# Nanobody design against a thioredoxin domain-containing protein from Andropogoneae

Target sequence: MGCCGSSAVDDEEHLDYSSGRVTIIPDLKCWEQKLEEANELGQTVVVKFSATWCGPCRNAAPLYAELSLKHSDLVFFSIDVDELPELVTQFDVRATPTFIFMRDMKEIDKLVGGNQEELQKKFDPYCQ

Starting nanobody, numbered sequentially along the chain, as is the target: EVQLVESGGGLVQAGGSLRLSCVASGITIRNDPMAWYRQPPGNERDWVATISRLFTYYADSVKGRFTVSRDNAKNTLYLQMNSLEPEDTATYYCWDKENKIWGQGTLVTVSS

Co-folded model of the target and the binder:
């Protein structure tokens, strides 16, 4: 079913979201529902595009989870690129991980790669 | 039994058009995200287009040329393919993303 929340099995090797508020988006139905909800509340959305075969994606997961707790005014999603080619194409995702920042249903910023210092910098003075 | 059956493929000249159909039986596809994929000869299956409850989505290679739609009364998914090019030659499959069911495929050959 298209329920949001737990898509556990393939994601166990990406687990370190368990300490955060990251929503795993397993399918297009969930994506559309969650994005509509965030838009209704005027929230900025962060989307991490990752793959199960991607080491840098696993390395970035703990920081992403930590950021999701620190920035409770933002909404954090995780998407497996192999499950959602529609969104990979929409956001022109060419490498994993890629982080997309969204407001008002539009991409407002993009970070390609798993560099944790660069990811941290996206949240520093302008997101608090 | 549950199945998806594609039809409408064939041989067409470059610049031509075809309309593919995918009829579902044993399930209702009304609100399911439904996708078209294609497999060029000797290659892997590539995503082409998706229709969901809210939106349609297209691969870059087909934007502006292909249109995905559905007719809920007929339980049928469509792919209108215009301005066909030889690189569109492939077996086209429909995919119900909700129930995880593939059709059997219909061959499209575009000659130059």

All structures and effects on binding described here come from computation, not from experiment.

## Methionine 34 to isoleucine

This CDR1 substitution is a predicted gain, and the variant becomes the parent, the design on which further substitutions are made. Neither side chain touches the target steadily, but nearby contacts shift. Binder Pro33 now packs against target Lys29, and binder Thr50 against target Leu28. Binder Lys97 trades its salt bridge with target Glu86 for a hydrogen bond to the backbone of target Pro26. The branched, less flexible isoleucine may help indirectly by changing how the loop sits.

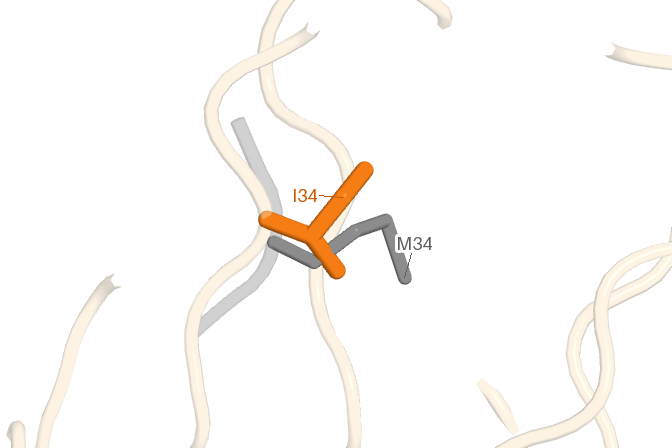
Methionine 34 to isoleucine, with the old side chain gray and the new one orange; target residues, blue in these close-ups, are too distant to appear. Here and below, any dashes link polar atoms that lie close in one sampled model; the text counts only contacts that most of the models share.

## Phenylalanine 55 to leucine and tyrosine 58 to lysine

The pair is predicted to be tolerated, with no real advantage, so the parent stays. In CDR2, Phe55 lies against target Glu32, which the smaller leucine only grazes. Position 58 makes marginal contact with target Thr89 as either residue. Binder Thr50 also loses its packing against target Leu28. Neither aromatic ring appears essential.

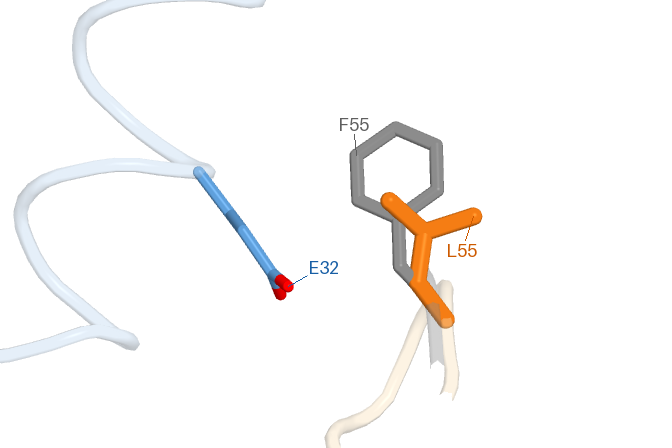
Phenylalanine 55 to leucine beside target Glu32.

## Asparagine 31 to aspartate and aspartate 32 to asparagine

The modelled interaction gets stronger, and both CDR1 substitutions are carried forward. Binder Asp32 only brushes target Lys29, whereas Asn32 forms a hydrogen bond with it. The negative charge moves to position 31, which comes into faint contact with the same lysine. Binder Lys97 loses its bond to the target Pro26 backbone. The new hydrogen bond is a plausible source of the gain, though the two substitutions are not separated.

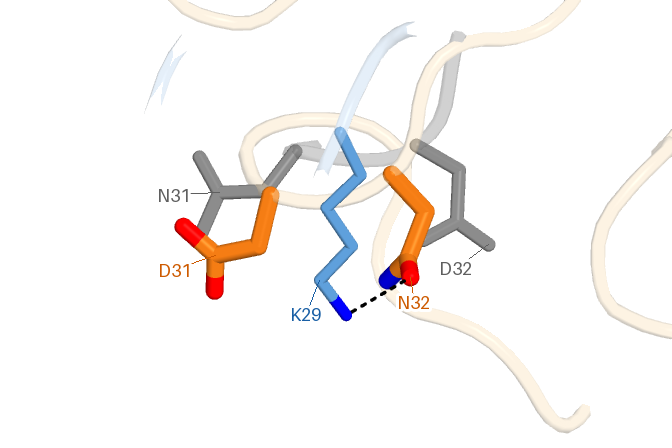
Asparagine 31 to aspartate and aspartate 32 to asparagine, with target Lys29.

## Lysine 100 to isoleucine

This CDR3 variant ranks level with the parent and is not kept. Neither residue holds a steady contact with the target, so exchanging a charge for a hydrophobic group seems to matter little in this parent. Binder Lys97 regains its hydrogen bond to the target Pro26 backbone, without evident benefit.

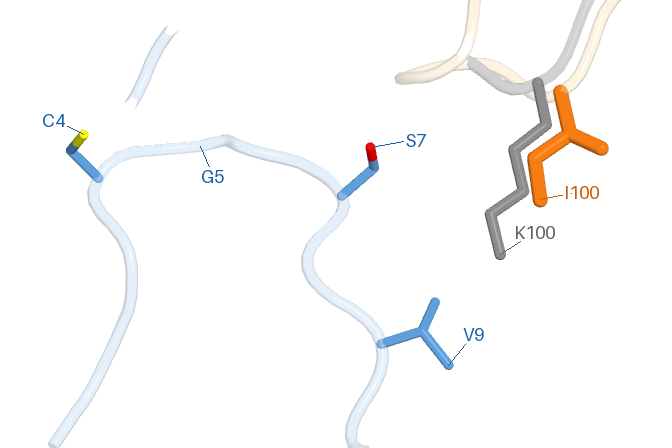
Lysine 100 to isoleucine, with target Cys4, Gly5, Ser7 and Val9.

## Serine 52 to isoleucine and tyrosine 58 to glutamate

The result is a large predicted loss, and the variant is dropped. The nanobody can no longer be placed reliably on the target. In the parent's CDR2, Ser52 hydrogen bonds to target Glu32, while Tyr58 hardly reaches target Thr89. Isoleucine removes the hydroxyl and adds bulk beside a carboxylate, making it the likelier cause. Position 58 accepts lysine, but an acid there could still contribute.

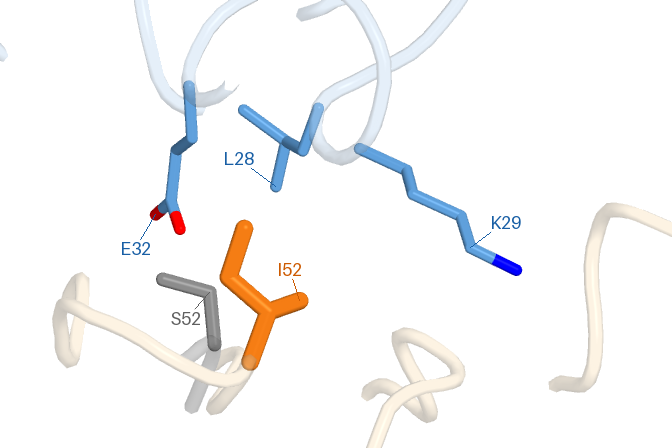
Serine 52 to isoleucine among target Leu28, Lys29 and Glu32.

## Serine 52 to glutamate and leucine 54 to lysine

This CDR2 variant ranks far worse and is set aside, with no dependable binding pose. Both original residues engage target Glu32: Ser52 by a hydrogen bond, and Leu54 by packing and a backbone hydrogen bond. Leu54 also rests against target Glu36. Glutamate at 52 would put a longer, negative side chain against an acid. Lysine at 54 looks complementary in charge, but the pair fails regardless.

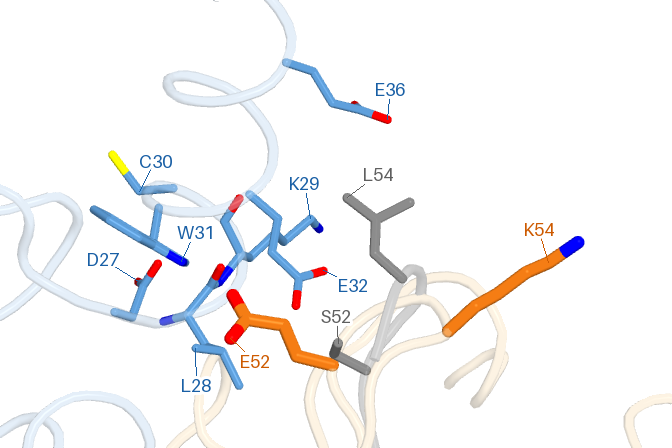
Serine 52 to glutamate and leucine 54 to lysine, laid onto the parent's pose near target Leu28, Lys29, Glu32 and Glu36.

## Isoleucine 29 to valine and aspartate 31 to threonine

The modelled interaction is essentially unchanged, and the parent is retained. CDR1 position 29 has no steady target contact with either side chain, and Thr31 skims target Lys29 just as Asp31 does. The charge at 31 therefore looks dispensable, which points to Asn32 as the more useful half of the earlier exchange.

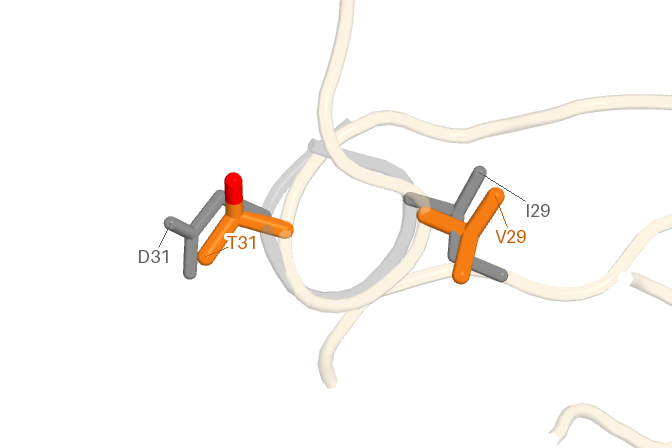
Isoleucine 29 to valine and aspartate 31 to threonine, with no target residue near enough to draw.

## Threonine 28 to isoleucine, isoleucine 29 to valine, lysine 97 to alanine and glutamate 98 to arginine

Together these are predicted to be advantageous, and all four enter the new parent. The CDR1 positions, 28 and 29, make no steady target contact before or after. In CDR3, Ala97 gives up the lysine's packing against target Asp27, along with its salt bridge and backbone hydrogen bond to target Glu83. Binder Lys100 now supplies a salt bridge to Glu83 instead.

Binder Glu98 pairs with target Lys29. Its replacement, Arg98, forms a salt bridge with target Asp27 and packs against target Cys3 and Lys29, despite sharing the lysine's charge. Elsewhere, binder Leu54 loses its backbone bond to target Glu32, and binder Tyr57 its packing against target Leu87. The reorganized CDR3 contacts probably outweigh these costs, but no single substitution can take the credit.

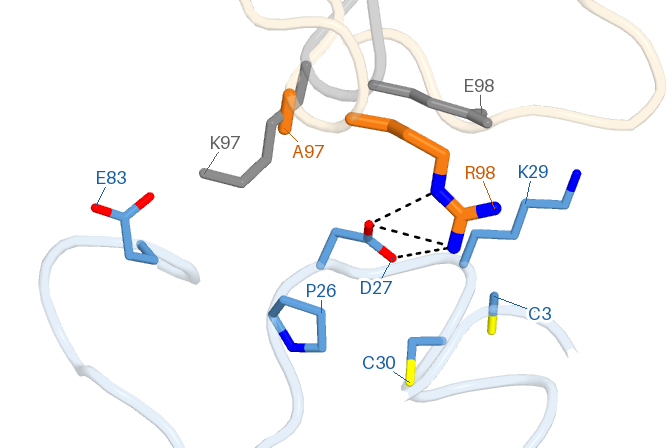
Lysine 97 to alanine and glutamate 98 to arginine, with target Cys3, Asp27, Lys29 and Glu83.

## Isoleucine 28 to aspartate and arginine 30 to glutamate

These substitutions have no appreciable predicted effect and are not adopted. Neither CDR1 position has a lasting contact with the target in either form. That probably explains why even two new acids, one replacing a positive charge, are accepted here.

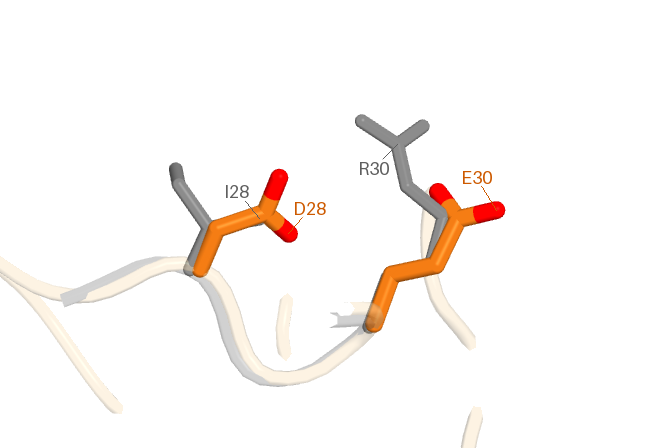
Isoleucine 28 to aspartate and arginine 30 to glutamate, with no target residue within drawing range.

## Serine 52 to glutamine and phenylalanine 55 to tyrosine

The pair is predicted to be severely damaging and is discarded, leaving the binding pose uncertain. In the parent, binder Ser52 hydrogen bonds to target Glu32, which binder Phe55 now only brushes. Glutamine can also donate a hydrogen bond, but is considerably longer. This suggests that size matters at 52 as well as polarity, although an effect of Tyr55 cannot be excluded.

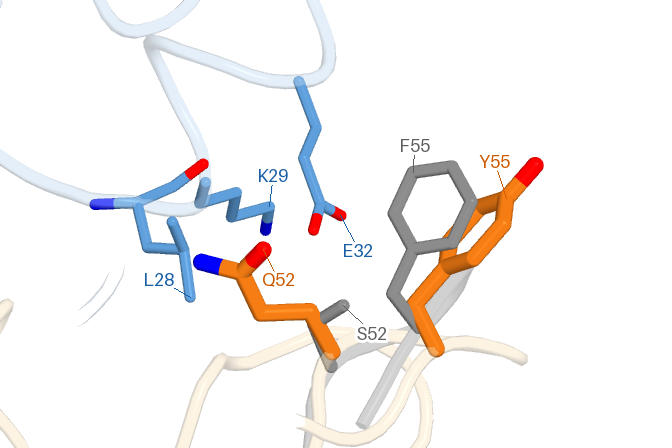
Serine 52 to glutamine and phenylalanine 55 to tyrosine, laid onto the parent's pose beside target Leu28, Lys29 and Glu32.

## Asparagine 32 to isoleucine, leucine 54 to arginine, alanine 97 to lysine and arginine 98 to aspartate

The modelled interaction gets much weaker, so the parent stands. Binder Ile32 cannot keep the hydrogen bond to target Lys29. Binder Asp98 loses the arginine's packing and faces target Asp27 with a like charge instead of a salt bridge.

The new salt bridges merely replace old ones. Binder Arg54 swaps leucine's packing for a bridge to target Glu36, while binder Arg53 loses its own. Binder Lys97 likewise takes over target Glu83 from binder Lys100. Added bonds from Lys97 to the target backbone at Pro26 and Glu83, and binder Phe55 packing against target Glu32, evidently do not compensate.

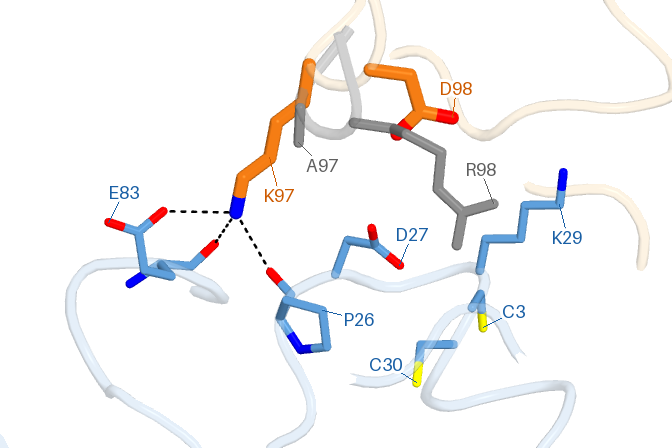
Alanine 97 to lysine and arginine 98 to aspartate, with target Pro26, Asp27, Lys29 and Glu83.

## Proline 33 to isoleucine and arginine 98 to lysine

This variant ranks far below the parent and is not kept. In CDR1, Ile33 packs against target Leu28 and Lys29 as proline does, but neighboring Asn32 loses its hydrogen bond to Lys29. In CDR3, Lys98 holds none of arginine's contacts, and Lys100 loses its bridge to target Glu83. Binder Phe55 gains packing against target Glu32, while binder Asp60 comes close to the like charge of target Asp92. Positive charge alone seems insufficient at 98, and proline's rigidity may also help organize CDR1.

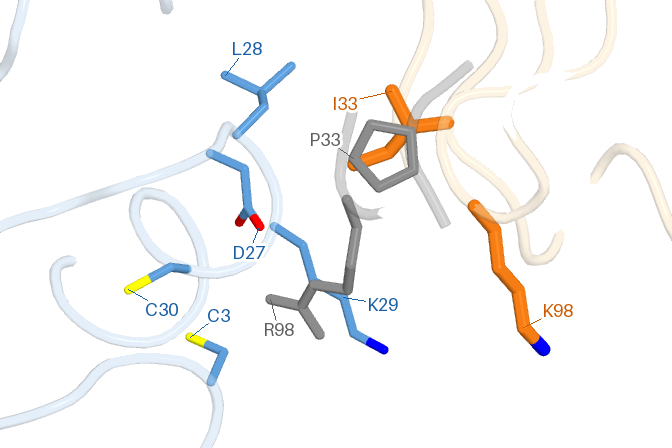
Proline 33 to isoleucine and arginine 98 to lysine, with target Cys3, Asp27, Leu28 and Lys29.

## Proline 33 to asparagine, alanine 35 to isoleucine, leucine 54 to phenylalanine and phenylalanine 55 to aspartate

A large predicted loss rules this set out, and no convincing pose emerges. In the parent, CDR1 Pro33 packs against target Leu28 and Lys29, and Ala35 just reaches target Glu86. CDR2 Leu54 lies against target Glu32 and Glu36. The variant makes 33 polar, enlarges 35 and 54, and puts an acid at 55 near target Glu32. Any of these could be responsible.

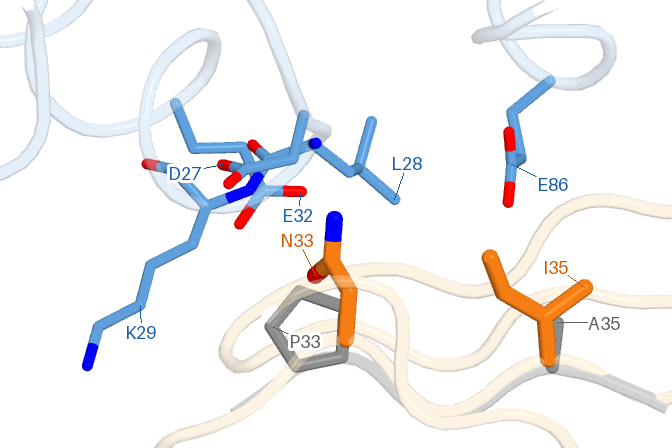
Proline 33 to asparagine and alanine 35 to isoleucine, laid onto the parent's pose near target Leu28, Lys29 and Glu86.

## Arginine 53 to lysine, leucine 54 to arginine, threonine 56 to leucine and arginine 98 to aspartate

The combination is predicted to be strongly damaging and is rejected. Binder Lys53 loses the salt bridge to target Glu36 and only grazes target Glu32. Binder Arg54 picks up that bridge at the cost of leucine's packing, while position 56 stays out of contact. Binder Phe55 gains packing against Glu32.

Binder Asp98 pairs with target Lys29, but loses arginine's packing and sits near the like charge of target Asp27. With opposite target charges so close together, satisfying one can mean opposing the other.

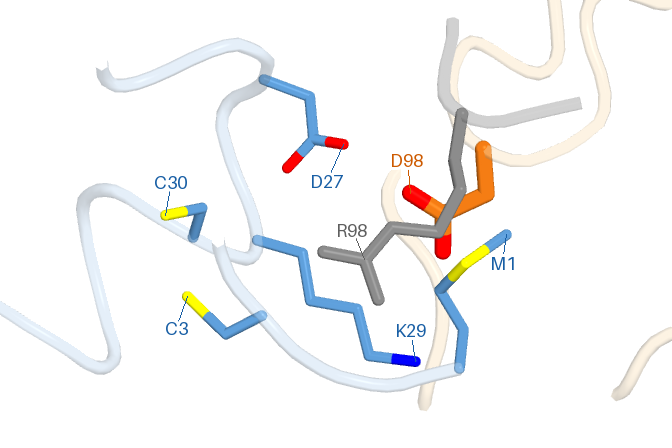
Arginine 98 to aspartate, with target Cys3, Asp27 and Lys29.

## Serine 52 to glycine and arginine 98 to asparagine

This variant ranks worse, and the parent is unchanged. Binder Gly52 loses serine's hydrogen bond to target Glu32, but the backbones of binder Arg53 and Leu54 now bond to that acid, and binder Thr50 packs against target Leu28. Binder Asn98 scarcely reaches target Asp27, and binder Lys100 loses its bridge to target Glu83. The loss is milder than in the variants with larger residues at 52, consistent with a tight space there. How much comes from each substitution is unresolved.

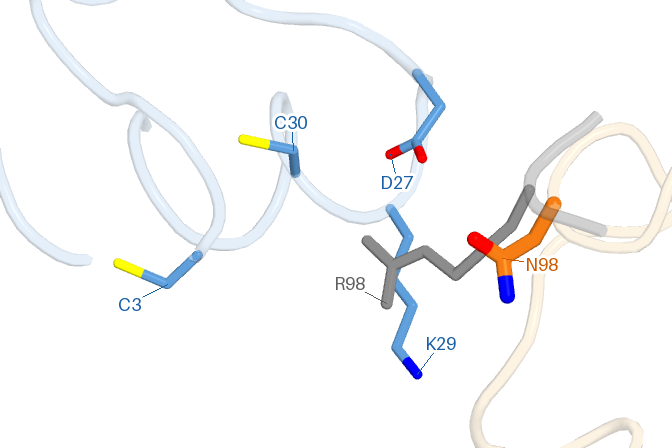
Arginine 98 to asparagine, with target Cys3, Asp27 and Lys29.

## Asparagine 32 to glycine, leucine 54 to arginine, phenylalanine 55 to tyrosine and tyrosine 57 to phenylalanine

The predicted loss is large, and the variant, which lacks a trustworthy pose, is dropped. In the parent's CDR2, Tyr57 packs against target Leu28 and Glu86 and hydrogen bonds to target Glu32. Phenylalanine keeps the ring but lacks the hydroxyl. Binder Gly32 also removes the side chain that engages target Lys29. Arg54 retains a pose in other variants, so the missing polar groups are plausible causes, though Tyr55 may contribute.

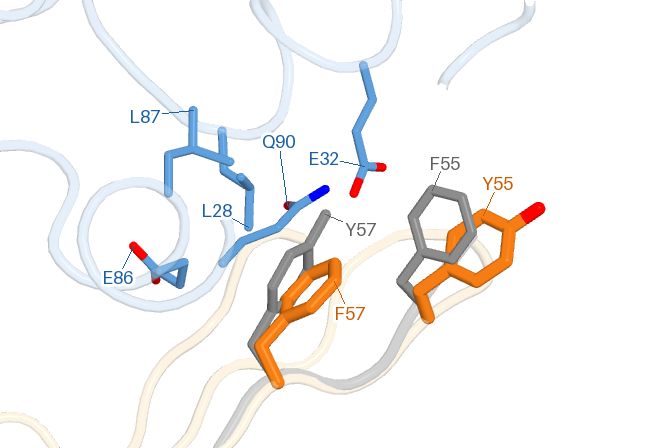
Phenylalanine 55 to tyrosine and tyrosine 57 to phenylalanine, laid onto the parent's pose with target Leu28, Glu32 and Glu86.

## Threonine 50 to tyrosine and leucine 54 to proline

This CDR2 pair ranks much worse and is not carried forward. Its placement on the target is unreliable. Binder Thr50 both packs against and hydrogen bonds to target Glu86, and tyrosine may be too large to do the same. Proline at 54 restricts the backbone and could disturb the loop's fit against target Glu32 and Glu36.

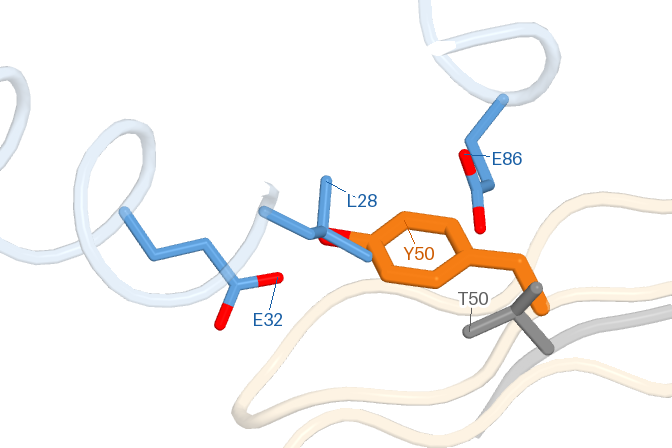
Threonine 50 to tyrosine, laid onto the parent's pose with target Leu28, Glu32 and Glu86.

## Proline 33 to lysine and leucine 54 to lysine

The two lysines are predicted to be highly damaging and are not kept, and no pose is well supported. Both replace nonpolar packing residues. Binder Lys33 would bring a long, positive side chain toward target Leu28 and Lys29. Binder Lys54 would face target Glu32 and Glu36, yet no variant with a basic residue there has improved on its parent.

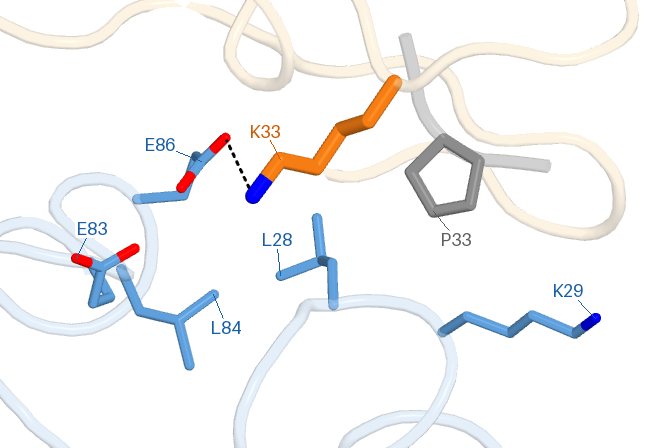
Proline 33 to lysine, with target Leu28, Lys29, Glu83 and Glu86.

## Threonine 50 to isoleucine, arginine 53 to lysine, tyrosine 57 to phenylalanine and arginine 98 to tyrosine

This variant ranks far worse and is discarded, with no credible pose. Each substitution alters a binder group that engages a target acid: the hydroxyls of Thr50 and Tyr57, which bond to Glu86 and Glu32, and the guanidinium groups of Arg53 and Arg98, which pair with Glu36 and Asp27. Similar shape or charge apparently cannot preserve this network, though the individual costs are unknown.

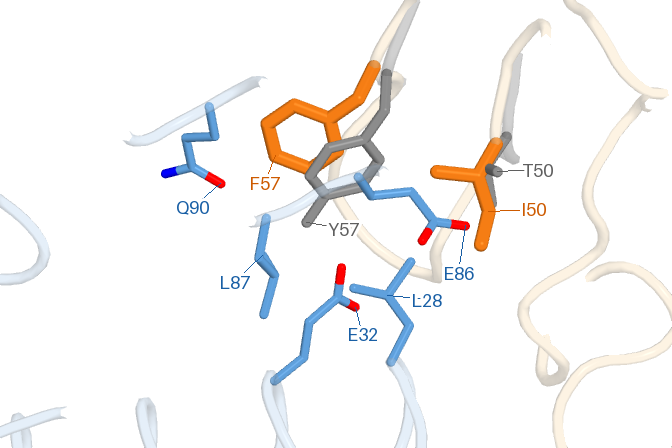
Threonine 50 to isoleucine and tyrosine 57 to phenylalanine, laid onto the parent's pose with target Leu28, Glu32 and Glu86.

## The resulting design and the target's preferences

The best design is the last parent, which ranks far better than the start and has a confidently predicted interface. It carries Ile28, Val29, Asp31, Asn32, Ile34, Ala97 and Arg98.

Final sequence: EVQLVESGGGLVQAGGSLRLSCVASGIIVRDNPIAWYRQPPGNERDWVATISRLFTYYADSVKGRFTVSRDNAKNTLYLQMNSLEPEDTATYYCWDARNKIWGQGTLVTVSS

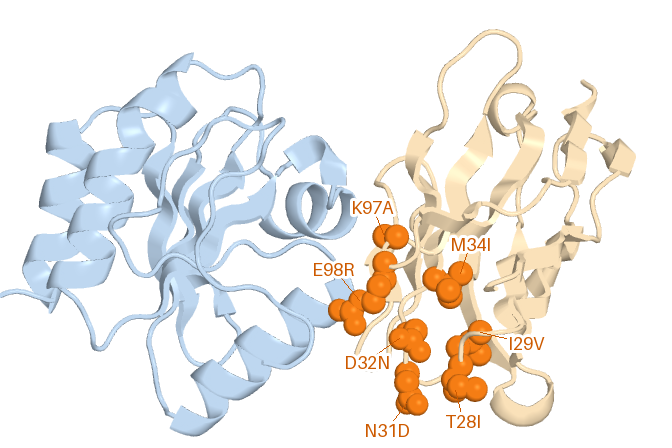
The final complex, with the target pale blue, the nanobody pale orange and side chains that differ from the start as orange spheres.

The predictions favor a binder that meets this largely acidic, helical surface with well-placed hydrogen bond donors and positive charges. CDR2 supplies small hydroxyl residues, Thr50 for target Glu86 and Ser52 for target Glu32, with Tyr57 adding both a ring and a hydroxyl. Long basic side chains provide the salt bridges: binder Arg53 to target Glu36, Arg98 to target Asp27 and Lys100 to target Glu83. A neutral amide, binder Asn32, suits target Lys29.

Packing comes from binder Pro33 against target Leu28 and Lys29, Leu54 against target Glu32 and Glu36, and framework Trp47, never varied here, against target Pro85, Glu86 and Thr89. Isoleucine is favored over methionine at binder position 34, apparently indirectly, while positions 28 to 31 accept varied chemistry.

Although most of the evidence comes from combined substitutions, the predictions argue against enlarging binder positions 50 or 52, removing the CDR2 hydroxyls that bond to the target, or replacing Pro33, Leu54 or Arg98. They also discourage adding a charge for a target residue that already has a salt bridge partner, since it may only displace that partner.